Designing a minibinder against a cucurbit SUMO

The target is a small ubiquitin-related modifier (SUMO) from the gourd family, Cucurbitaceae. Its binding site runs along a strand and a neighbouring helix.

Target sequence: MSTTMDENQEAPIRKPEAEPGNPNYVNVKVNGQDGSEVYFRICKRTQLSKLMKAYCKRQALELRTIAFLLDGHAIAGNQTADELGMEDGDKIDAMKHHGGGGGGRVKWIFSFL

Starting binder, 86 residues: SEKAEIKKMAKEMKEFAKDLDIDFDAVLAVAEKVAEGEEGEEEESEEVGEILTDFYILWSIVTNENPDNTSSTIKKYRLIIKYAYV

Folding the sequences together gives this model.
Amino acid sequence: MSTTMDENQEAPIRKPEAEPGNPNYVNVKVNGQDGSEVYFRICKRTQLSKLMKAYCKRQALELRTIAFLLDGHAIAGNQTADELGMEDGDKIDAMKHHGGGGGGRVKWIFSFL
Amino acid sequence: SEKAEIKKMAKEMKEFAKDLDIDFDAVLAVAEKVAEGEEGEEEESEEVGEILTDFYILWSIVTNENPDNTSSTIKKYRLIIKYAYV
């Protein structure tokens, strides 16, 4: 009984044959709760706050009311695509949150309580 | 008209640049170099890379088009940016 033959060669190096793009940039999209999609191309070392501010300006949203999530995890504006390991085609979800305010200021309030 | 639409987009880019603290003059200068066929596709200074990011951001938020490319894309839209400046 013969099985499907596949020639698995543990190649010493995996050549990235399908990556002709510029390695310093990443193309990502931001999905809004309204179903909108906005595409961005940014340098991997750029702080994501620049993308977040730009998205909010375009959508007429206030930055402080929006949480940005990558794979369901909130991301911060001082992070970069490089630090998060983002790749071309990755999605960021922009969601309005009810809590308001930044974590630091809210942290003070909770400490009082 | 098409010219009126381009002028409107150019005005929006300038307004967004101001709101985002983007040096619009620097963006225009880099876009002009790319449009002239400067071969910046492989060797970019970190400074030029940040300015190109500013251009891509402005393009994204004004046009809602994927800025996924290429000196030819930047050439194509250089005229839009120049109309914004004039």

The target's strand carries Y39, F40, R41, I42 and C43, with Y25 nearby, and its helix presents K50, K53, A54, K57 and R58. All structures and outcomes here are computed, not measured. Each step makes substitutions in the binder and is compared with the parent, the best design so far.

Problem: Binder loop residue E44 hydrogen-bonds to target Y25. In the binder's third helix, E46 grazes target R45, and I61 rests against target F40, A54 and R58. What is the expected effect of E44K+E46Q+I61T on binding?

Solution: It is expected to diminish binding greatly, so the parent stays. The binder docks differently, with K44 and Q46 disengaged. T61 keeps target F40 and a backbone hydrogen bond to R58 but loses A54. A smaller, polar side chain may fill this hydrophobic spot poorly, though the lost acids could also matter.

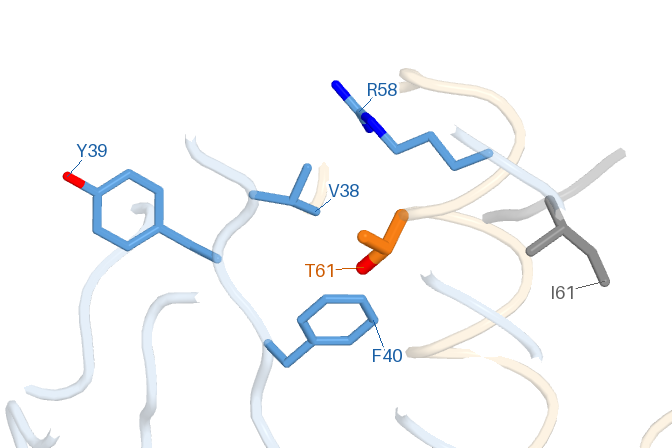
I61T near target V38, Y39, F40 and R58, with the old binder overlaid on the new pose; in close-ups the old side chain is gray, the new one orange and target residues blue. Here and below, any dashes link polar atoms that lie close in one sampled model; the text counts only contacts that most of the models share.

Problem: Binder loop residue N64 hydrogen-bonds to target R58, while I74, in the fourth helix, has no lasting contact. What would you expect N64G+I74R to do to binding?

Solution: Probably strengthen it greatly, and this becomes the parent. G64 only brushes target R58, R74 forms a salt bridge with target E19, and binder E39 gains target Y25 and R41. The new charge pairs may help, as may glycine's freedom to turn the loop.

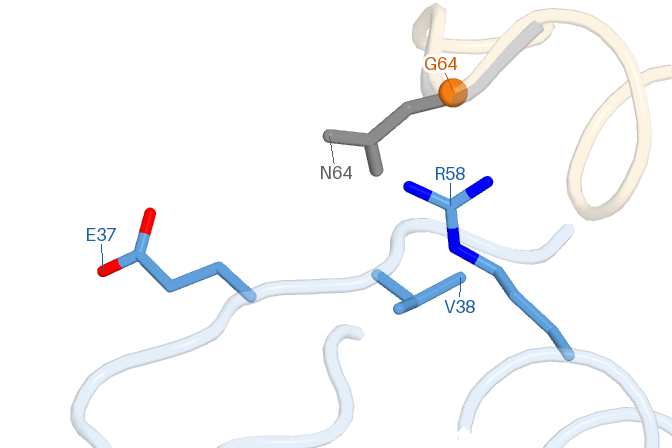
N64G beside target E37, V38 and R58.

Problem: Binder L20, in the first helix, lies against target K53 and A54. Loop residue E39 meets target N22, Y25 and R41, and third-helix S60 hydrogen-bonds to the target's Y39 backbone beside F40. Does L20M+E39M+S60E bind more tightly than the parent?

Solution: No; predicted binding is far weaker. The binder moves, and although M20 keeps leucine's partners, M39 disengages and E60 loses the hydrogen bond and target F40. Glutamate may be too long and charged to sit so near the strand.

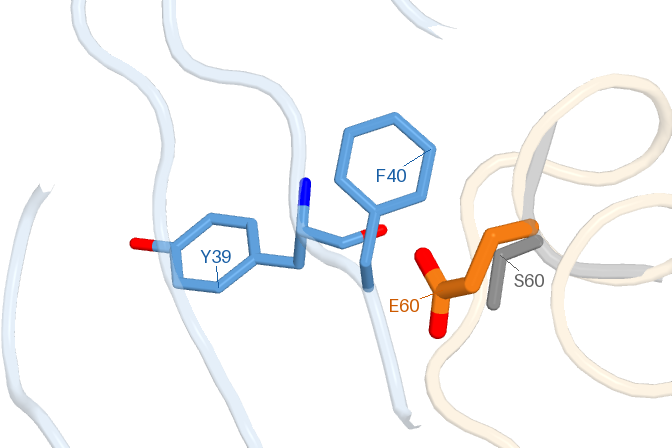
S60E beside target Y39 and F40, with the old binder overlaid on the new pose.

Problem: Binder E39 pairs with target R41. Third-helix T53 touches target I42 and T46 and hydrogen-bonds to the C43 backbone, and loop residue N66 meets target N27 and Y39. How is E39V+T53N+N66A expected to affect binding?

Solution: It is expected to have essentially no effect, and the parent is kept. In a slightly altered placement, V39 disengages, N53 preserves the bond to target C43, and A66 makes a backbone hydrogen bond with target Y39. Binder E39's salt bridge appears replaceable, at least in this company.

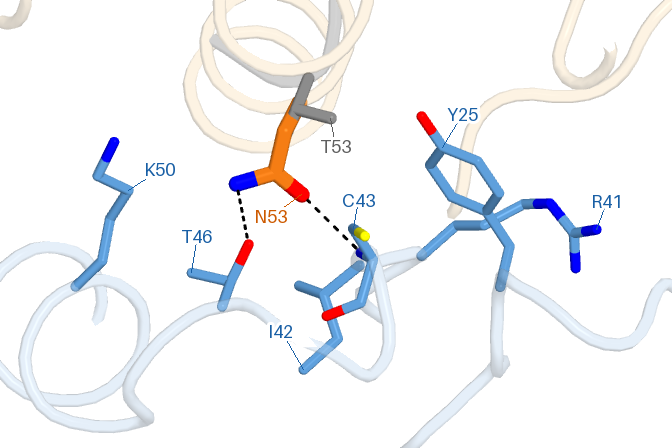
T53N among target Y25, R41, I42, C43, T46 and K50, with the old binder overlaid on the new pose.

Problem: Binder D54, in the third helix, forms a salt bridge with target K50, and loop residue E65 skims target Y39. What, if anything, would D54K+E65R do to binding?

Solution: Probably weaken it greatly. K54 finds no partner, R65 stays marginal, and binder E50 lets go of target T46. Turning acids into bases beside a lysine-rich target helix plausibly replaces attraction with repulsion.

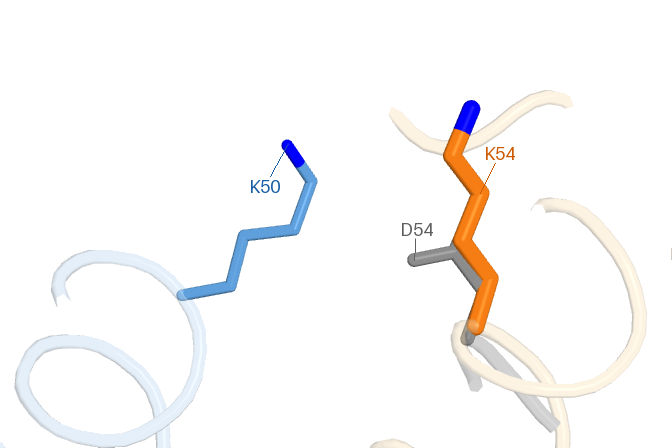
D54K and target K50.

Problem: Binder L20 covers target K53 and A54, while loop glycines G40 and G64 lightly touch target N22 and R58, respectively. Is L20A+G40M+G64A a tighter binder than the parent?

Solution: No; modelled binding is much weaker. A20 and M40 make no lasting contact, A64 meets target V38, and binder E39 loses its partners. Alanine seems too short to replace leucine against the target helix, and losing glycines may also strain the loops.

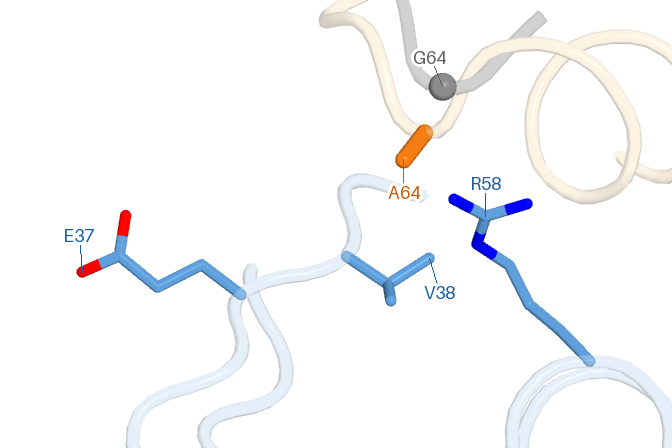
G64A beside target E37, V38 and R58.

Problem: In the binder's third helix, E50 hydrogen-bonds to target T46 and pairs with K50, and S60 nestles against target Y39 and F40. What effect is expected from E50D+S60H?

Solution: Binding is expected to fall sharply. D50 keeps target T46 but loses the salt bridge. H60 still bonds to the target's Y39 backbone, yet it loses F40, and neighbouring binder I61 loses target F40 and A54. The bulky ring may prop the helix away from the groove.

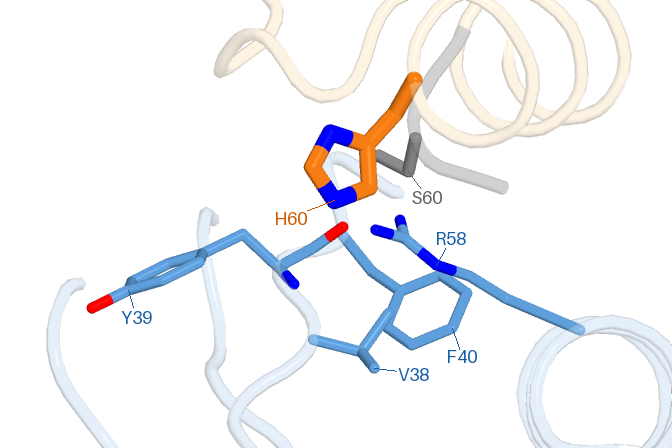
S60H among target V38, Y39, F40 and R58.

Problem: Binder I57, in the third helix, leans on target K50, S60 bonds to the target strand, and loop residue N69 grazes target E19 and R41. What would you expect of I57V+S60P+N69M?

Solution: Probably far weaker binding. V57 touches target F40 instead, and M69 disengages. P60 stays against target Y39 and F40 without the hydrogen bond. Proline lacks serine's hydroxyl and tends to disrupt helices, making it a likely contributor.

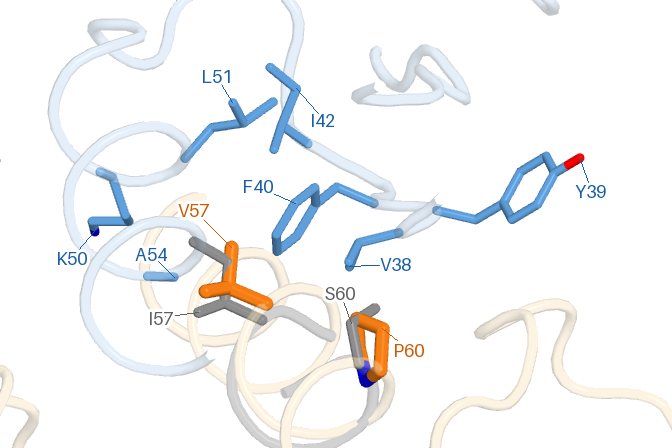
I57V+S60P among target V38, Y39, F40, I42, K50, L51 and A54.

Problem: In the binder's third helix, V48 has no lasting target contact, and Y56 lies against target Y25 and R41. Does V48K+Y56F bind more tightly than the parent?

Solution: No; it is predicted to bind far more weakly. F56 keeps tyrosine's partners and K48 gains none, but binder E39 and E44 lose contacts with target Y25. The substituted residues' own contacts do not explain this; the missing hydroxyl or a disturbed binder fold could be responsible.

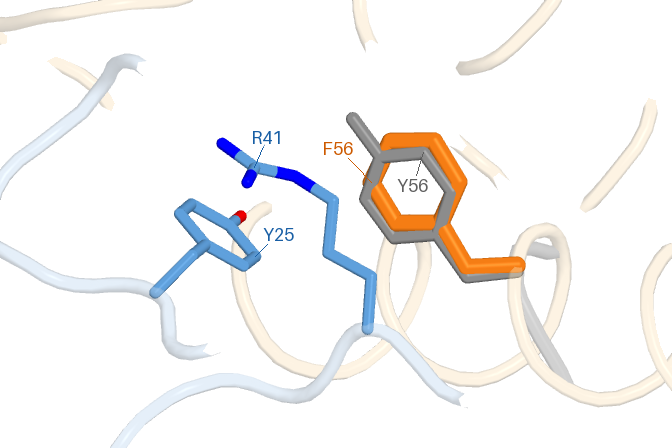
Y56F with target Y25 and R41.

Problem: Binder E39 meets target N22, Y25 and R41, its loop neighbour E41 is unengaged, and I61 sits on target F40, A54 and R58. What is the expected effect of E39Q+E41R+I61L?

Solution: It is expected to diminish binding greatly. L61 retains isoleucine's contacts, while Q39 and R41 merely brush target E19 and N22, respectively. A less acidic loop may suit this basic site poorly, or leucine's shape may fit less well.

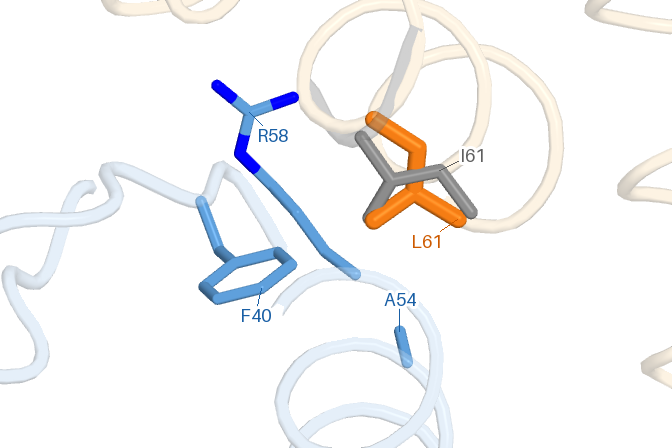
I61L against target F40, A54 and R58.

Problem: Binder E44 and third-helix L52 both rest on target Y25, E44 also through a hydrogen bond. What would E44D+L52W do to binding?

Solution: Probably weaken it, so the parent stays. D44 keeps only the hydrogen bond, W52 still touches target Y25, and binder E39 loses its partners despite gains elsewhere. A shorter acid and a larger ring may fit around the tyrosine less snugly.

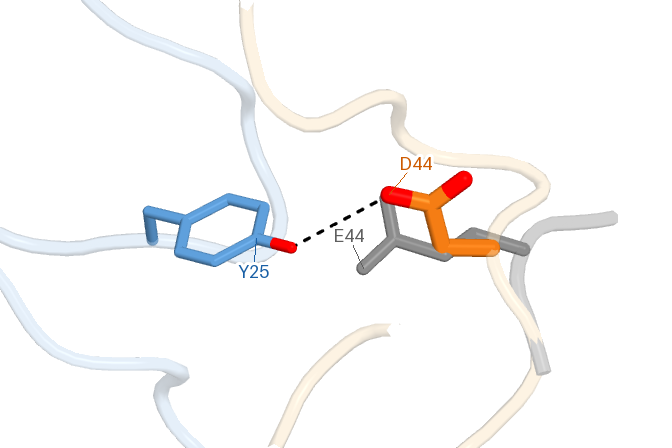
E44D beside target Y25.

Problem: Along the binder's third helix, E50 engages target T46 and K50, T53 bonds to the target's C43 backbone, and Y56 covers target Y25 and R41. Does E50T+T53V+Y56E bind more tightly than the parent?

Solution: No; computed binding is far weaker. The binder repositions, with T50 against target C43 and V53 against target Y25, R41 and I42. E56 pairs with target R41 but leaves Y25. Valine cannot make the side-chain hydrogen bond open to threonine or asparagine, and the new salt bridge seems poor compensation for the losses.

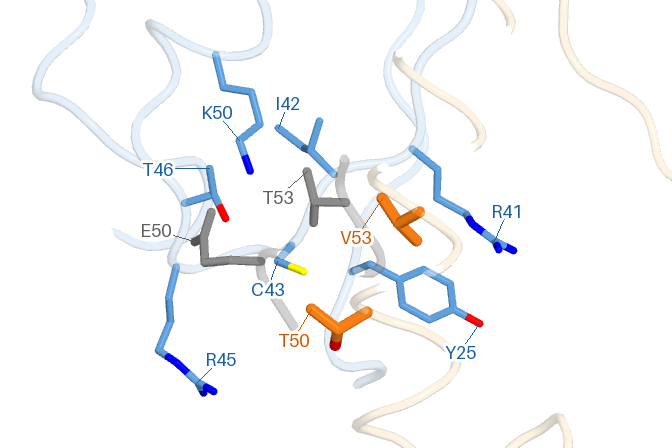
T53V+E50T among target Y25, R41, I42, C43, R45, T46 and K50.

Problem: Binder F16, in the first helix, touches target K57, and L52 touches target Y25. Loop residue P67 lies on target Y39, F40 and R41, its backbone bonded to N27. How is F16L+L52I+P67E expected to affect binding?

Solution: It is expected to reduce binding greatly. L16 and I52 keep their partners, but E67 only grazes target R41. Proline's rigid ring may be what holds this loop against the strand.

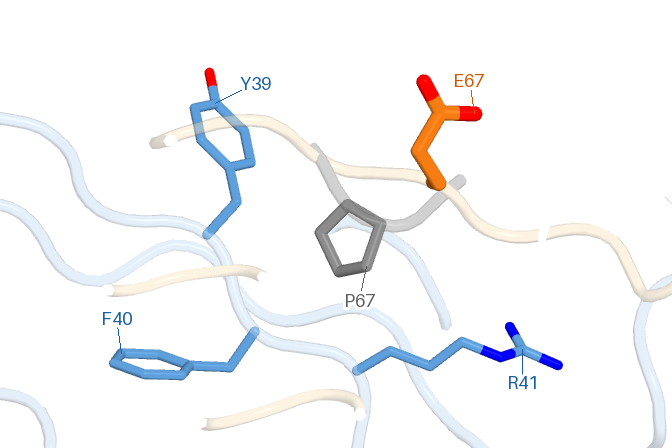
P67E near target Y39, F40 and R41.

Problem: Binder Y56 spans target Y25 and R41, G64 brushes target R58, and loop residue D68 skims target E19 and N27. What would you expect Y56A+G64W+D68N to do?

Solution: Probably weaken binding greatly. A56 reaches only target R41, W64 leans on target R58, and N68 remains peripheral. Removing the tyrosine ring probably leaves a gap, and tryptophan may hamper the loop's turn.

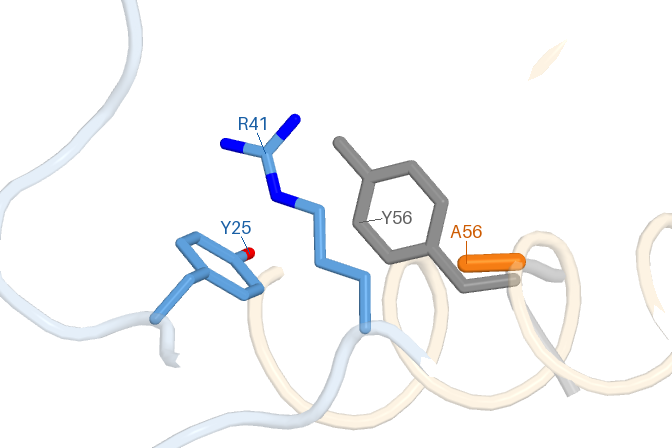
Y56A with target Y25 and R41.

Problem: Binder E15 in the first helix, I22 in the following loop and Y77 in the fourth helix all lack lasting target contacts. Does E15S+I22F+Y77I bind more tightly than the parent?

Solution: Yes, it is predicted to bind more tightly, and it becomes the parent. F22 reaches target K50, while S15 and I77 remain unengaged. Binder F16 gains target R58 and G64 makes a backbone hydrogen bond with target Y39, though binder E39 loses its partners. A ring against lysine's hydrocarbon stem is a plausible gain, but the other substitutions may contribute.

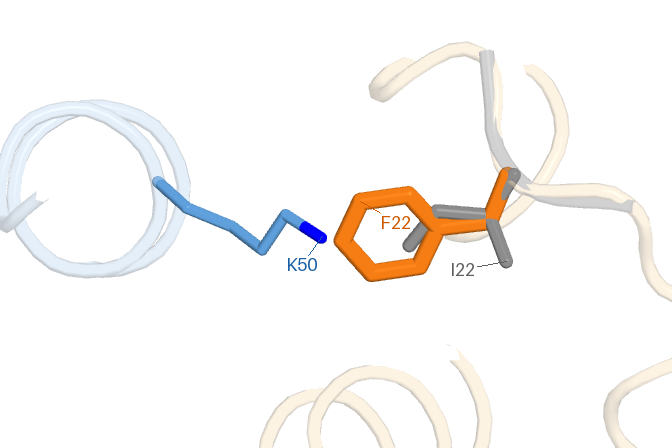
I22F and target K50.

Problem: Binder F16 rests on target K57 and R58, and third-helix G49 makes a backbone hydrogen bond to target Y25. What is the expected effect of F16Y+G49E?

Solution: Essentially none is expected, and the parent is kept. Y16 retains only target K57. E49 engages target N24, Y25, C43 and R45, and binder E46 also pairs with R45, but binder E44 releases target Y25. The gains and losses seem to cancel.

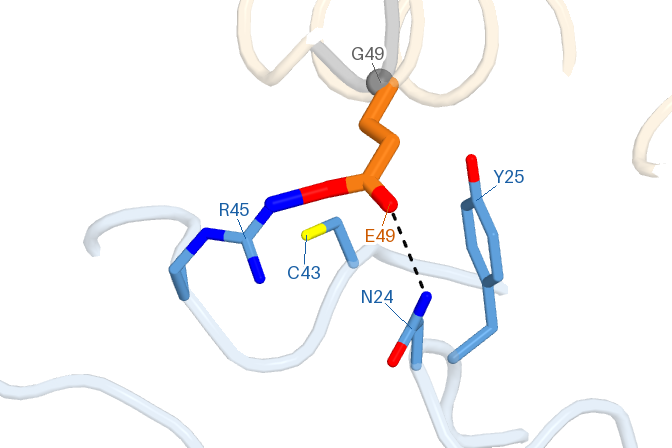
G49E among target N24, Y25, C43 and R45.

The best design carries N64G+I74R and E15S+I22F+Y77I. It has a confidently modelled interface and is predicted to bind far better than the start.

Final sequence: SEKAEIKKMAKEMKSFAKDLDFDFDAVLAVAEKVAEGEEGEEEESEEVGEILTDFYILWSIVTGENPDNTSSTRKKIRLIIKYAYV

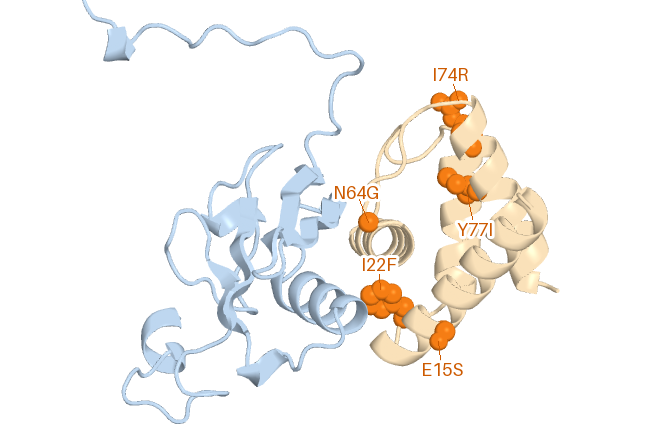
The final complex, with the target pale blue, the binder pale orange and side chains that differ from the start as orange spheres.

What does this target want? Because substitutions came in groups, each preference is an inference. The predictions favor a binder helix laid between the target's strand and helix, with hydrophobic I57 and I61 covering target I42, F40 and A54. They favor a hydrogen-bond donor at binder 53 for the target's C43 backbone, a small serine at 60 for its Y39 backbone, and an acid at 54 facing target K50. Binder L52 and Y56 cover target Y25, while F16, L20 and F22 lay hydrophobic surface along the target helix. Glycine at binder 64 and proline at 67 seem to suit the loop beside the strand.

The predictions disfavor bulk or proline at binder 60, shrinking 20, 56 or 61, and swapping acids for bases near this positively charged site. Extra salt bridges alone appear insufficient, and the best design does without the one from binder E39.